A phenylalanine sits on a loop of holo-[acyl-carrier-protein] synthase, beside a helical surface rich in leucines and arginines. This site is the target for the nanobody described here.

Target sequence: MSVGIGLDLLDIDRLERALERRPHLAGRLFTDGEQAYAARRARPGQHLAARFCAKEAVTKALALDVFRPLEIEVRGGGSAEVGIMLSGEAARIAAERHLDVRVSLTHTPTTAGAVAIAHEVPAG

Starting nanobody: QVQLQESGGGLVQAGGSLRLSCTTSGFTDEIWAVSWFRQAPGEEREFVGAIMVLSDSTYYADSVKGRFTISRDNAKNTFYLQMNSLKTEDTAVYYCAASTDTVVNPRRPGSYDYWGQGTQVTVSS

This is the structural model for those sequences.
Amino acid sequence: MSVGIGLDLLDIDRLERALERRPHLAGRLFTDGEQAYAARRARPGQHLAARFCAKEAVTKALALDVFRPLEIEVRGGGSAEVGIMLSGEAARIAAERHLDVRVSLTHTPTTAGAVAIAHEVPAG
Amino acid sequence: QVQLQESGGGLVQAGGSLRLSCTTSGFTDEIWAVSWFRQAPGEEREFVGAIMVLSDSTYYADSVKGRFTISRDNAKNTFYLQMNSLKTEDTAVYYCAASTDTVVNPRRPGSYDYWGQGTQVTVSS
Repeated sequence: MSVGIGLDLLDIDRLERALERRPHLAGRLFTDGEQAYAARRARPGQHLAARFCAKEAVTKALALDVFRPLEIEVRGGGSAEVGIMLSGEAARIAAERHLDVRVSLTHTPTTAGAVAIAHEVPAG
Repeated sequence: QVQLQESGGGLVQAGGSLRLSCTTSGFTDEIWAVSWFRQAPGEEREFVGAIMVLSDSTYYADSVKGRFTISRDNAKNTFYLQMNSLKTEDTAVYYCAASTDTVVNPRRPGSYDYWGQGTQVTVSS
């Protein structure tokens, strides 16, 4: 049984500066739901950075050839648990390979991170 | 004016090491990904490895995993390819390439809009 692992870290300031310099970047990296979630927080960039790390970690864990950040949506249910909704090509590939993904997100005041595990689910 | 300039190529004995540099200048958009490709005479251009600039995530061709490492210097707009345990089959012209597109296949040359001129690496037996 195969298990894929992905890990990513990101300086929160790097993402914040990139979003400031490129006015359309947030919409290319994050879904409306992710942006709305972050906008309700005291430091939106921190939450967006963690979600970016999750998208990278999932891409690595699923061994995807192309980074498609809008197809890897972080869904959060409050402060304790987050999940991944896959769509488009990312979802198709995961389904073909019988893979599901789980993530954990974290941060310090300066750094965001995420880990992803892709694991086989019963065929069928 | 956007420029990528490789340096550090040369002649090295098998088993040796070499570090290539790629210095970037003139970019007005954020560089999203930087990659190294190589091309031996009579062969197609081959992916070597890539770094996603925002997160420093790296990707490598199976043929170089464990031997080659991509890194960058935040202060100098410079990306490095550290090549260890070199083999004669690593002989090629090495190119760096960059993309500003957020949807990128790091392994495909077509994902990159900007290319350096290349630097020759020759590994003697």

All structures and effects on binding below are computed, and none is measured. Each design applies edits to the template, meaning the best nanobody so far.

In the starting model, the nanobody's CDR1 places E30 against target R21 and R22, and W32 against target L29, F52 and F67. CDR2 combines hydrophobic packing by L54 with polar contacts to target D8, R14, E56 and K60. CDR3 meets target L29 and the loop from D65 to F67.

## Design 1: L54→N, Y59→F

The CDR2 edits L54→N and Y59→F are predicted to diminish binding sharply. In the template, L54 lies against target L10, R14, L15 and F52, while nanobody Y59 hydrogen-bonds to target E56. The variant has no reliable pose. A polar amide in a largely hydrophobic patch, the missing tyrosine hydroxyl, or both could be responsible.

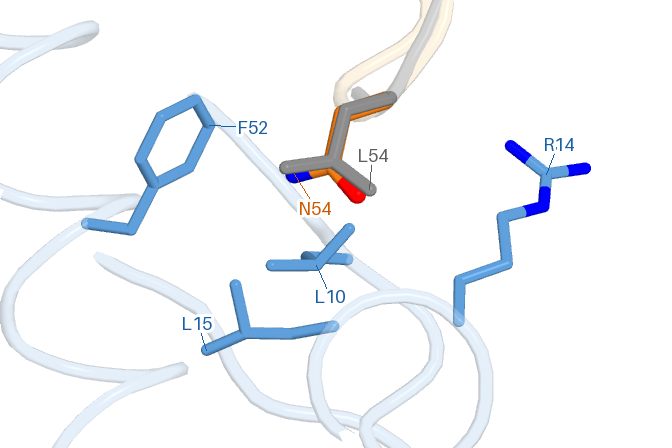
L54→N laid onto the template's pose, with the old side chain in gray, the new one in orange and target L10, R14, L15 and F52 in blue. Here and below, any dashes link polar atoms that lie close in one sampled model; the text follows the consensus of the predictions, so the two can differ.

## Design 2: T102→Y

T102→Y in CDR3 leaves predicted binding essentially unchanged. Threonine touches target L29, and the larger tyrosine also reaches R28 and P69. Meanwhile nanobody E30 stops packing against target R22, which may offset the added contact. The edit is not kept.

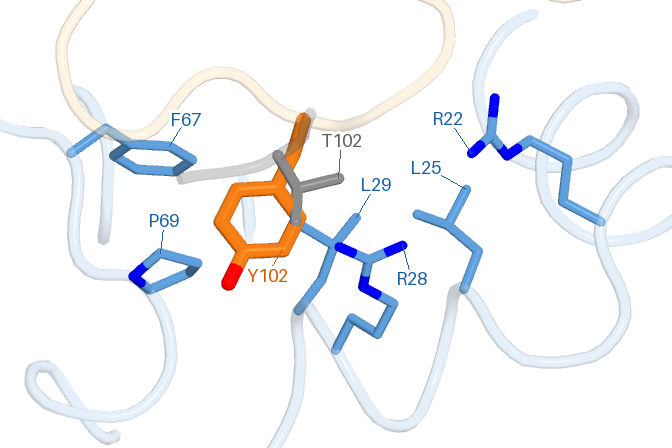
T102→Y with nearby target residues, including R28, L29 and P69.

## Design 3: L54→K, S57→N

With L54→K and S57→N in CDR2, the design scores far below the template. Nanobody S57 originally hydrogen-bonds to target D8 and K60, and the new contacts cannot be assigned with confidence. Lysine would bring a positive charge into the leucine's hydrophobic site beside target R14. That is a plausible cost, although this design does not separate the edits.

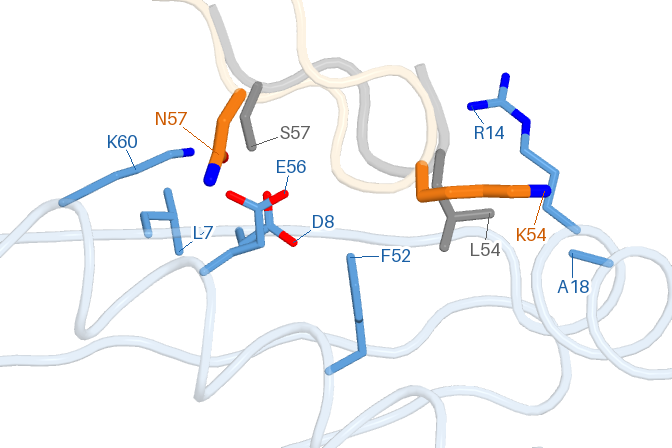
L54→K and S57→N laid onto the template's pose, near target D8, R14, F52, E56 and K60.

## Design 4: W32→F, S57→I

Combining W32→F in CDR1 with S57→I in CDR2 gives a large predicted gain. The smaller ring keeps tryptophan's partners, target L29, F52 and F67. Isoleucine trades serine's hydrogen bonds for packing against target E56 and K60.

Elsewhere, nanobody T102 gains contact with target R28, while E30 loses its packing against target R21, and L54 against target R14 and L15. A better-fitting ring or the added nonpolar surface at 57 could account for the gain. Both edits enter the template.

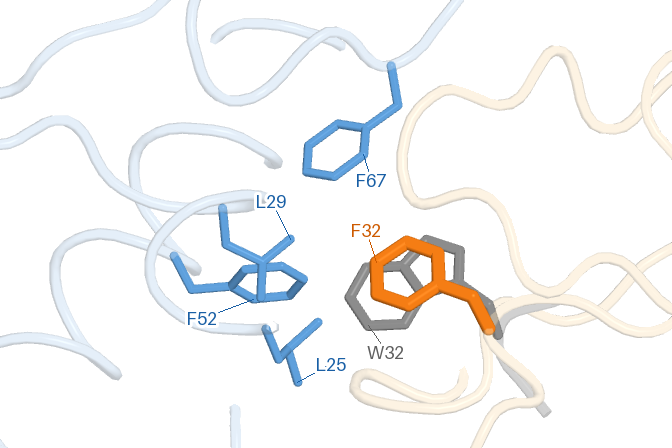
W32→F among target L25, L29, F52 and F67.

## Design 5: L54→A

The modelled interaction gets much weaker with L54→A alone. In the template, this CDR2 leucine rests against target F52 and makes a backbone hydrogen bond to target R14. The alanine variant cannot be placed reliably. Since alanine could offer the same backbone bond, the loss suggests that leucine's hydrophobic bulk matters.

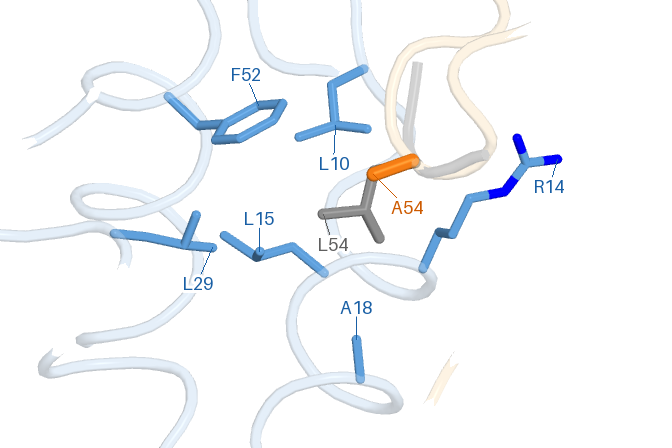
L54→A laid onto the template's pose, near target L10, R14, L15 and F52.

## Design 6: T102→Y

On the current template, T102→Y is expected to reduce affinity greatly. The CDR3 threonine lies against target R28 and L29, whereas tyrosine yields no dependable pose. The same edit is neutral in design 2, so its effect depends on context. Perhaps the nanobody with F32 and I57 sits in a way that leaves less room for a ring.

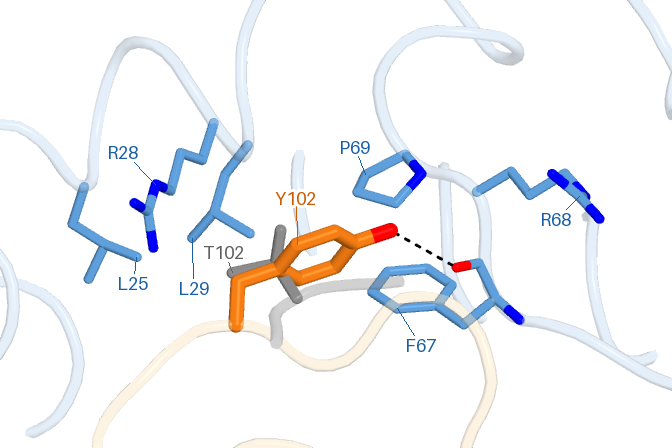
T102→Y beside target R28, L29, F67 and P69.

## Design 7: S55→K, I57→Y

The CDR2 pair S55→K and I57→Y brings a large predicted loss. In the template, serine hydrogen-bonds to target E56, and isoleucine lies along target E56 and K60. Lysine could in principle pair with the glutamate, but no trustworthy complex emerges. The larger side chains may crowd this part of the site.

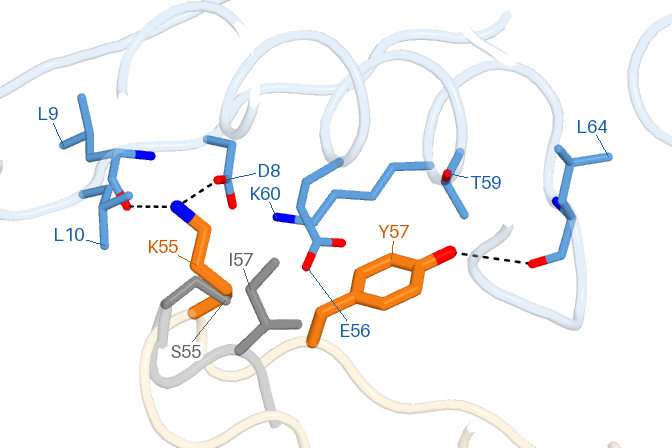
S55→K and I57→Y near target D8, E56, T59 and K60.

## Design 8: M52→H

M52→H in CDR2 scores far below the template. Methionine only grazes target E56, and the histidine variant has no reliable pose, so the contacts do not explain a loss of this size.

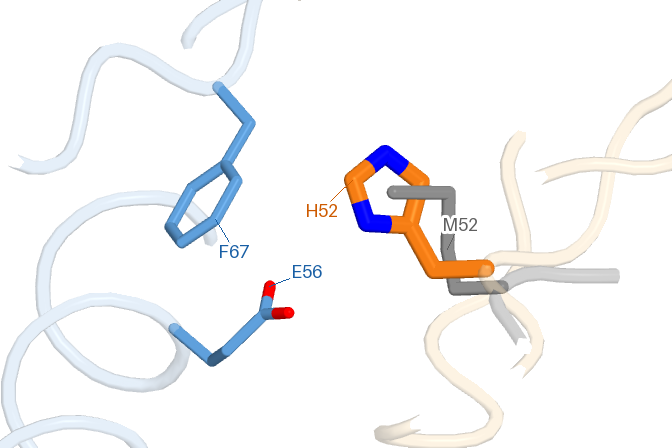
M52→H with target E56 and F67.

## Design 9: S55→Y

A steep predicted loss follows S55→Y in CDR2. The edit removes the small hydrogen-bond partner of target E56 and leaves the binding mode unresolved. Tyrosine also has a hydroxyl, but holds it much farther from the backbone. Together with design 7, this suggests that space at position 55 is limited.

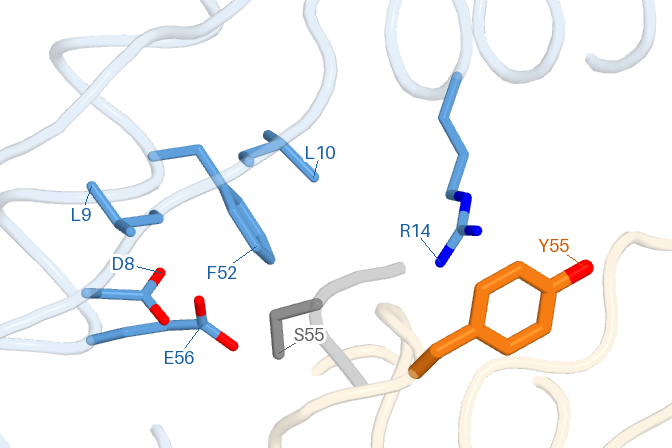
S55→Y laid onto the template's pose, near target D8, L10, F52 and E56.

## Design 10: E30→D, N105→T

E30→D in CDR1 and N105→T in CDR3 are together predicted to diminish binding severely. Template E30 engages target R22 through a salt bridge, packing and a backbone hydrogen bond, while nanobody N105 rests on target D65 and V66. The variant's pose is uncertain. Aspartate's shorter reach or threonine's branching could be the cause.

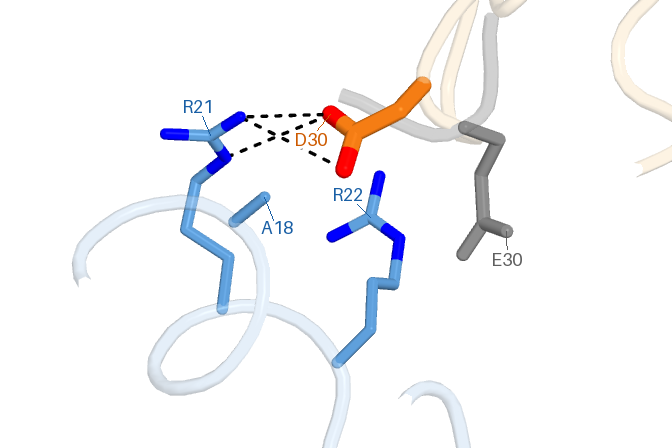
E30→D near target A18, R21 and R22.

## Design 11: E30→S, T102→E

With E30→S in CDR1 and T102→E in CDR3, the modelled interaction becomes far weaker. Serine gives up the salt bridge to target R22 and hardly reaches it, although nanobody D29 takes over that pairing. The new glutamate forms a salt bridge with target R28 and packs against R28, L29 and P69.

Nanobody F32, however, leaves target L29, F52 and F67 for L25. The new charge pairs apparently do not compensate for the disturbed hydrophobic packing.

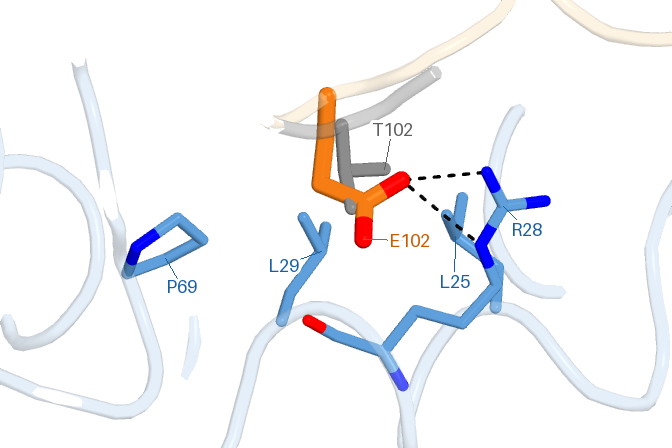
T102→E with target L25, R28, L29 and P69.

## Design 12: I57→R, T102→V

I57→R in CDR2 with T102→V in CDR3 is expected to reduce affinity. Arginine replaces packing against target E56 with a salt bridge and still touches K60. Valine keeps threonine's contacts with target R28 and L29. Nanobody F32 loses target L29 and F52, which again may outweigh a new charge pair.

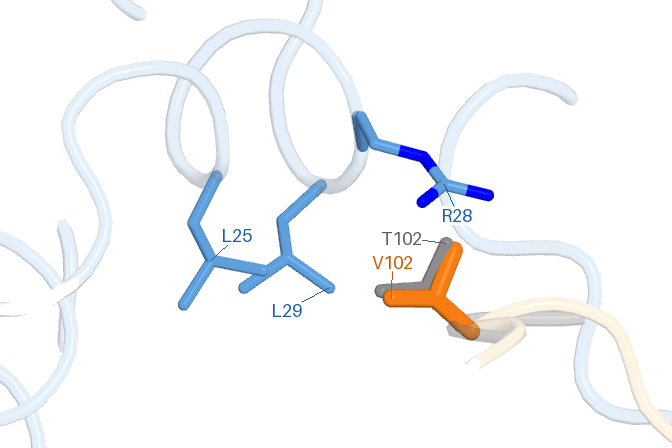
T102→V beside target L25, R28 and L29.

## Design 13: D101→G, T102→V

The CDR3 edits D101→G and T102→V produce a large predicted loss. Template D101 has no stable contact with the target, while its neighbor T102 touches target R28 and L29. The variant settles into no convincing pose. Glycine may loosen the loop, but its effect cannot be separated from that of valine.

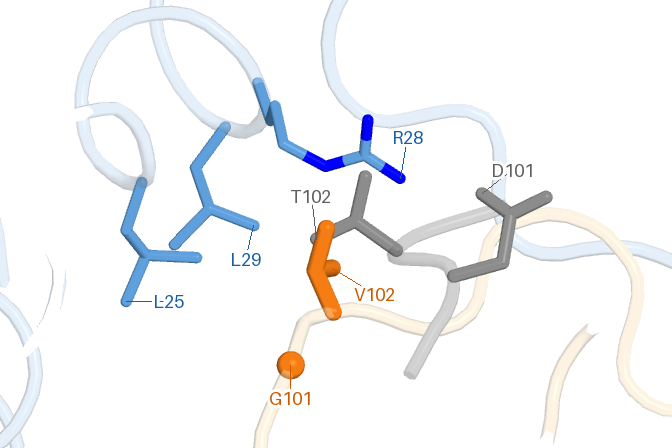
D101→G and T102→V near target L25, R28 and L29.

## Design 14: T100→D, T102→V

Pairing T100→D with T102→V in CDR3 also scores far below the template. Aspartate, like threonine before it, only brushes target R22 and R28, and forms no salt bridge. Valine retains target R28 and L29, and nanobody V53 gains a backbone hydrogen bond to target R14. These contacts leave the loss unexplained.

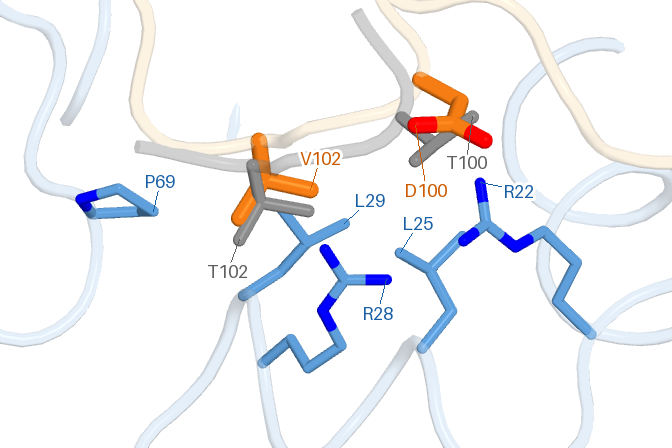
T100→D and T102→V near target R22, R28 and L29.

## Design 15: V104→S

V104→S in CDR3 is predicted to diminish binding greatly. Valine forms a backbone-to-backbone hydrogen bond with target F67, while the serine variant lacks a reliable pose. Serine has the same backbone groups, so a branched, nonpolar side chain may be what holds this segment in position.

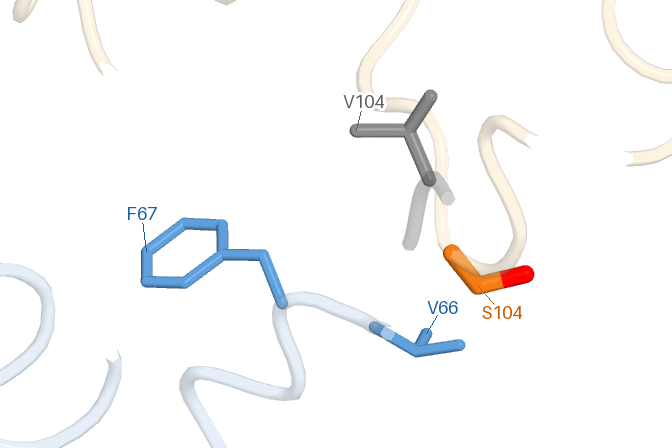
V104→S next to target V66 and F67.

## Design 16: V104→I

V104→I in CDR3 is predicted to boost binding. The backbone bond to target F67 persists, and nanobody L54 regains contact with target L15. Isoleucine shares valine's β-branching, which favors an extended backbone, and its extra carbon may subtly improve how the nanobody sits. The edit joins the template.

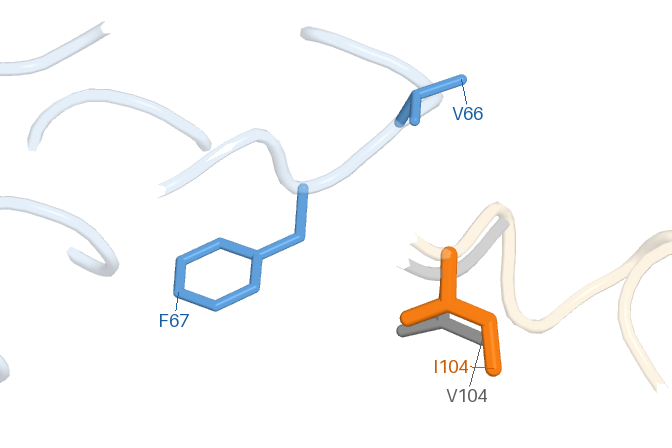
V104→I next to target V66 and F67.

## Design 17: I57→N, P109→A

I57→N in CDR2 and P109→A in CDR3 are together expected to enhance affinity. In place of isoleucine's packing, asparagine hydrogen-bonds to target D8, E56 and K60. An amide both donates and accepts hydrogen bonds, which plausibly suits this cluster of opposite charges. Nanobody position 109 has no steady target contact before or after, though it could influence loop shape. Both edits are carried forward.

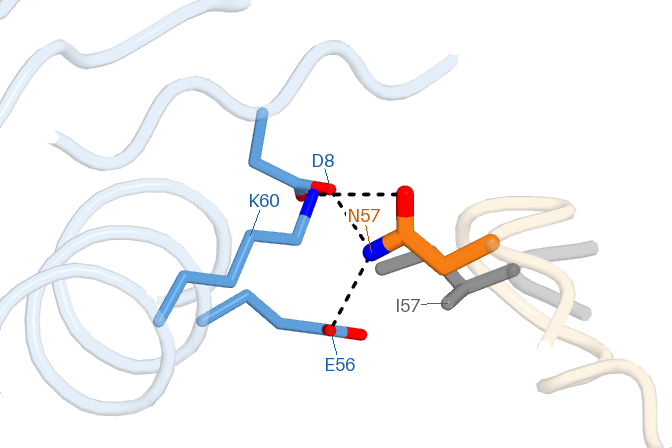
I57→N with target D8, E56 and K60.

## Design 18: Y59→N, I104→Y

The modelled interaction gets weaker with Y59→N in CDR2 and I104→Y in CDR3. Position 59 loses its faint contact with target E56. The new tyrosine keeps the backbone bond to target F67 and also packs against it, and nanobody M52 reaches target F52.

However, nanobody E30 loses packing against target R22, and nanobody V53 loses its backbone bond to target R14. The ring may shift the interface, but the edit at 59 could also be responsible. Neither is kept.

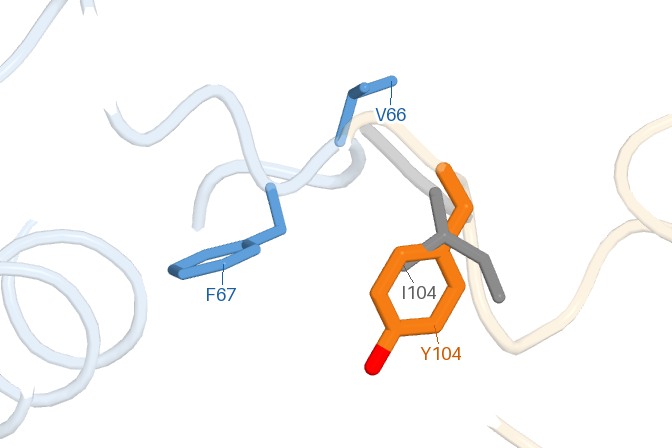
I104→Y next to target V66 and F67.

## The final design

Design 17 is the best overall and scores far above the start, with a confidently predicted interface. Its net edits are W32→F, S57→N, V104→I and P109→A.

Final nanobody: QVQLQESGGGLVQAGGSLRLSCTTSGFTDEIFAVSWFRQAPGEEREFVGAIMVLSDNTYYADSVKGRFTISRDNAKNTFYLQMNSLKTEDTAVYYCAASTDTVINPRRAGSYDYWGQGTQVTVSS

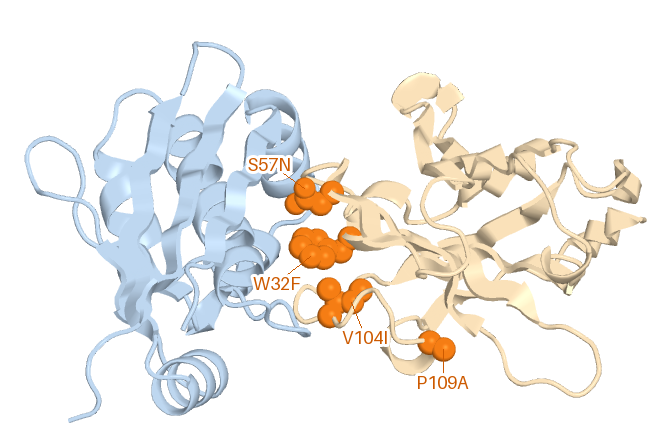
The final complex, with the target in pale blue, the nanobody in pale orange and the side chains that differ from the start as orange spheres.

The predictions favor a hydrophobic center flanked by polar contacts. At the center, the nanobody offers an aromatic ring at 32 to target L29, F52 and F67, and a leucine at 54 to target R14, L15 and F52. In CDR2, the favored arrangement has a small serine at 55 for target E56, an aspartate at 56 for target R14, and an asparagine at 57 for target D8, E56 and K60. Isoleucine is also accommodated at 57.

In CDR1, the acidic D29 and E30 pair with target R21 and R22. CDR3 does best with threonine at 102 against target R28 and L29, and a β-branched hydrophobic residue at 104, preferably isoleucine, whose backbone bonds to target F67.

Single edits to the nanobody argue against alanine at 54, histidine at 52, tyrosine at 55, serine at 104 and, depending on the template, tyrosine at 102. Paired edits add less certain cautions against shortening E30, polar residues at 54, large residues at 57 and valine at 102. The predictions also disfavor designs that gain a salt bridge while drawing nanobody F32 away from its hydrophobic partners.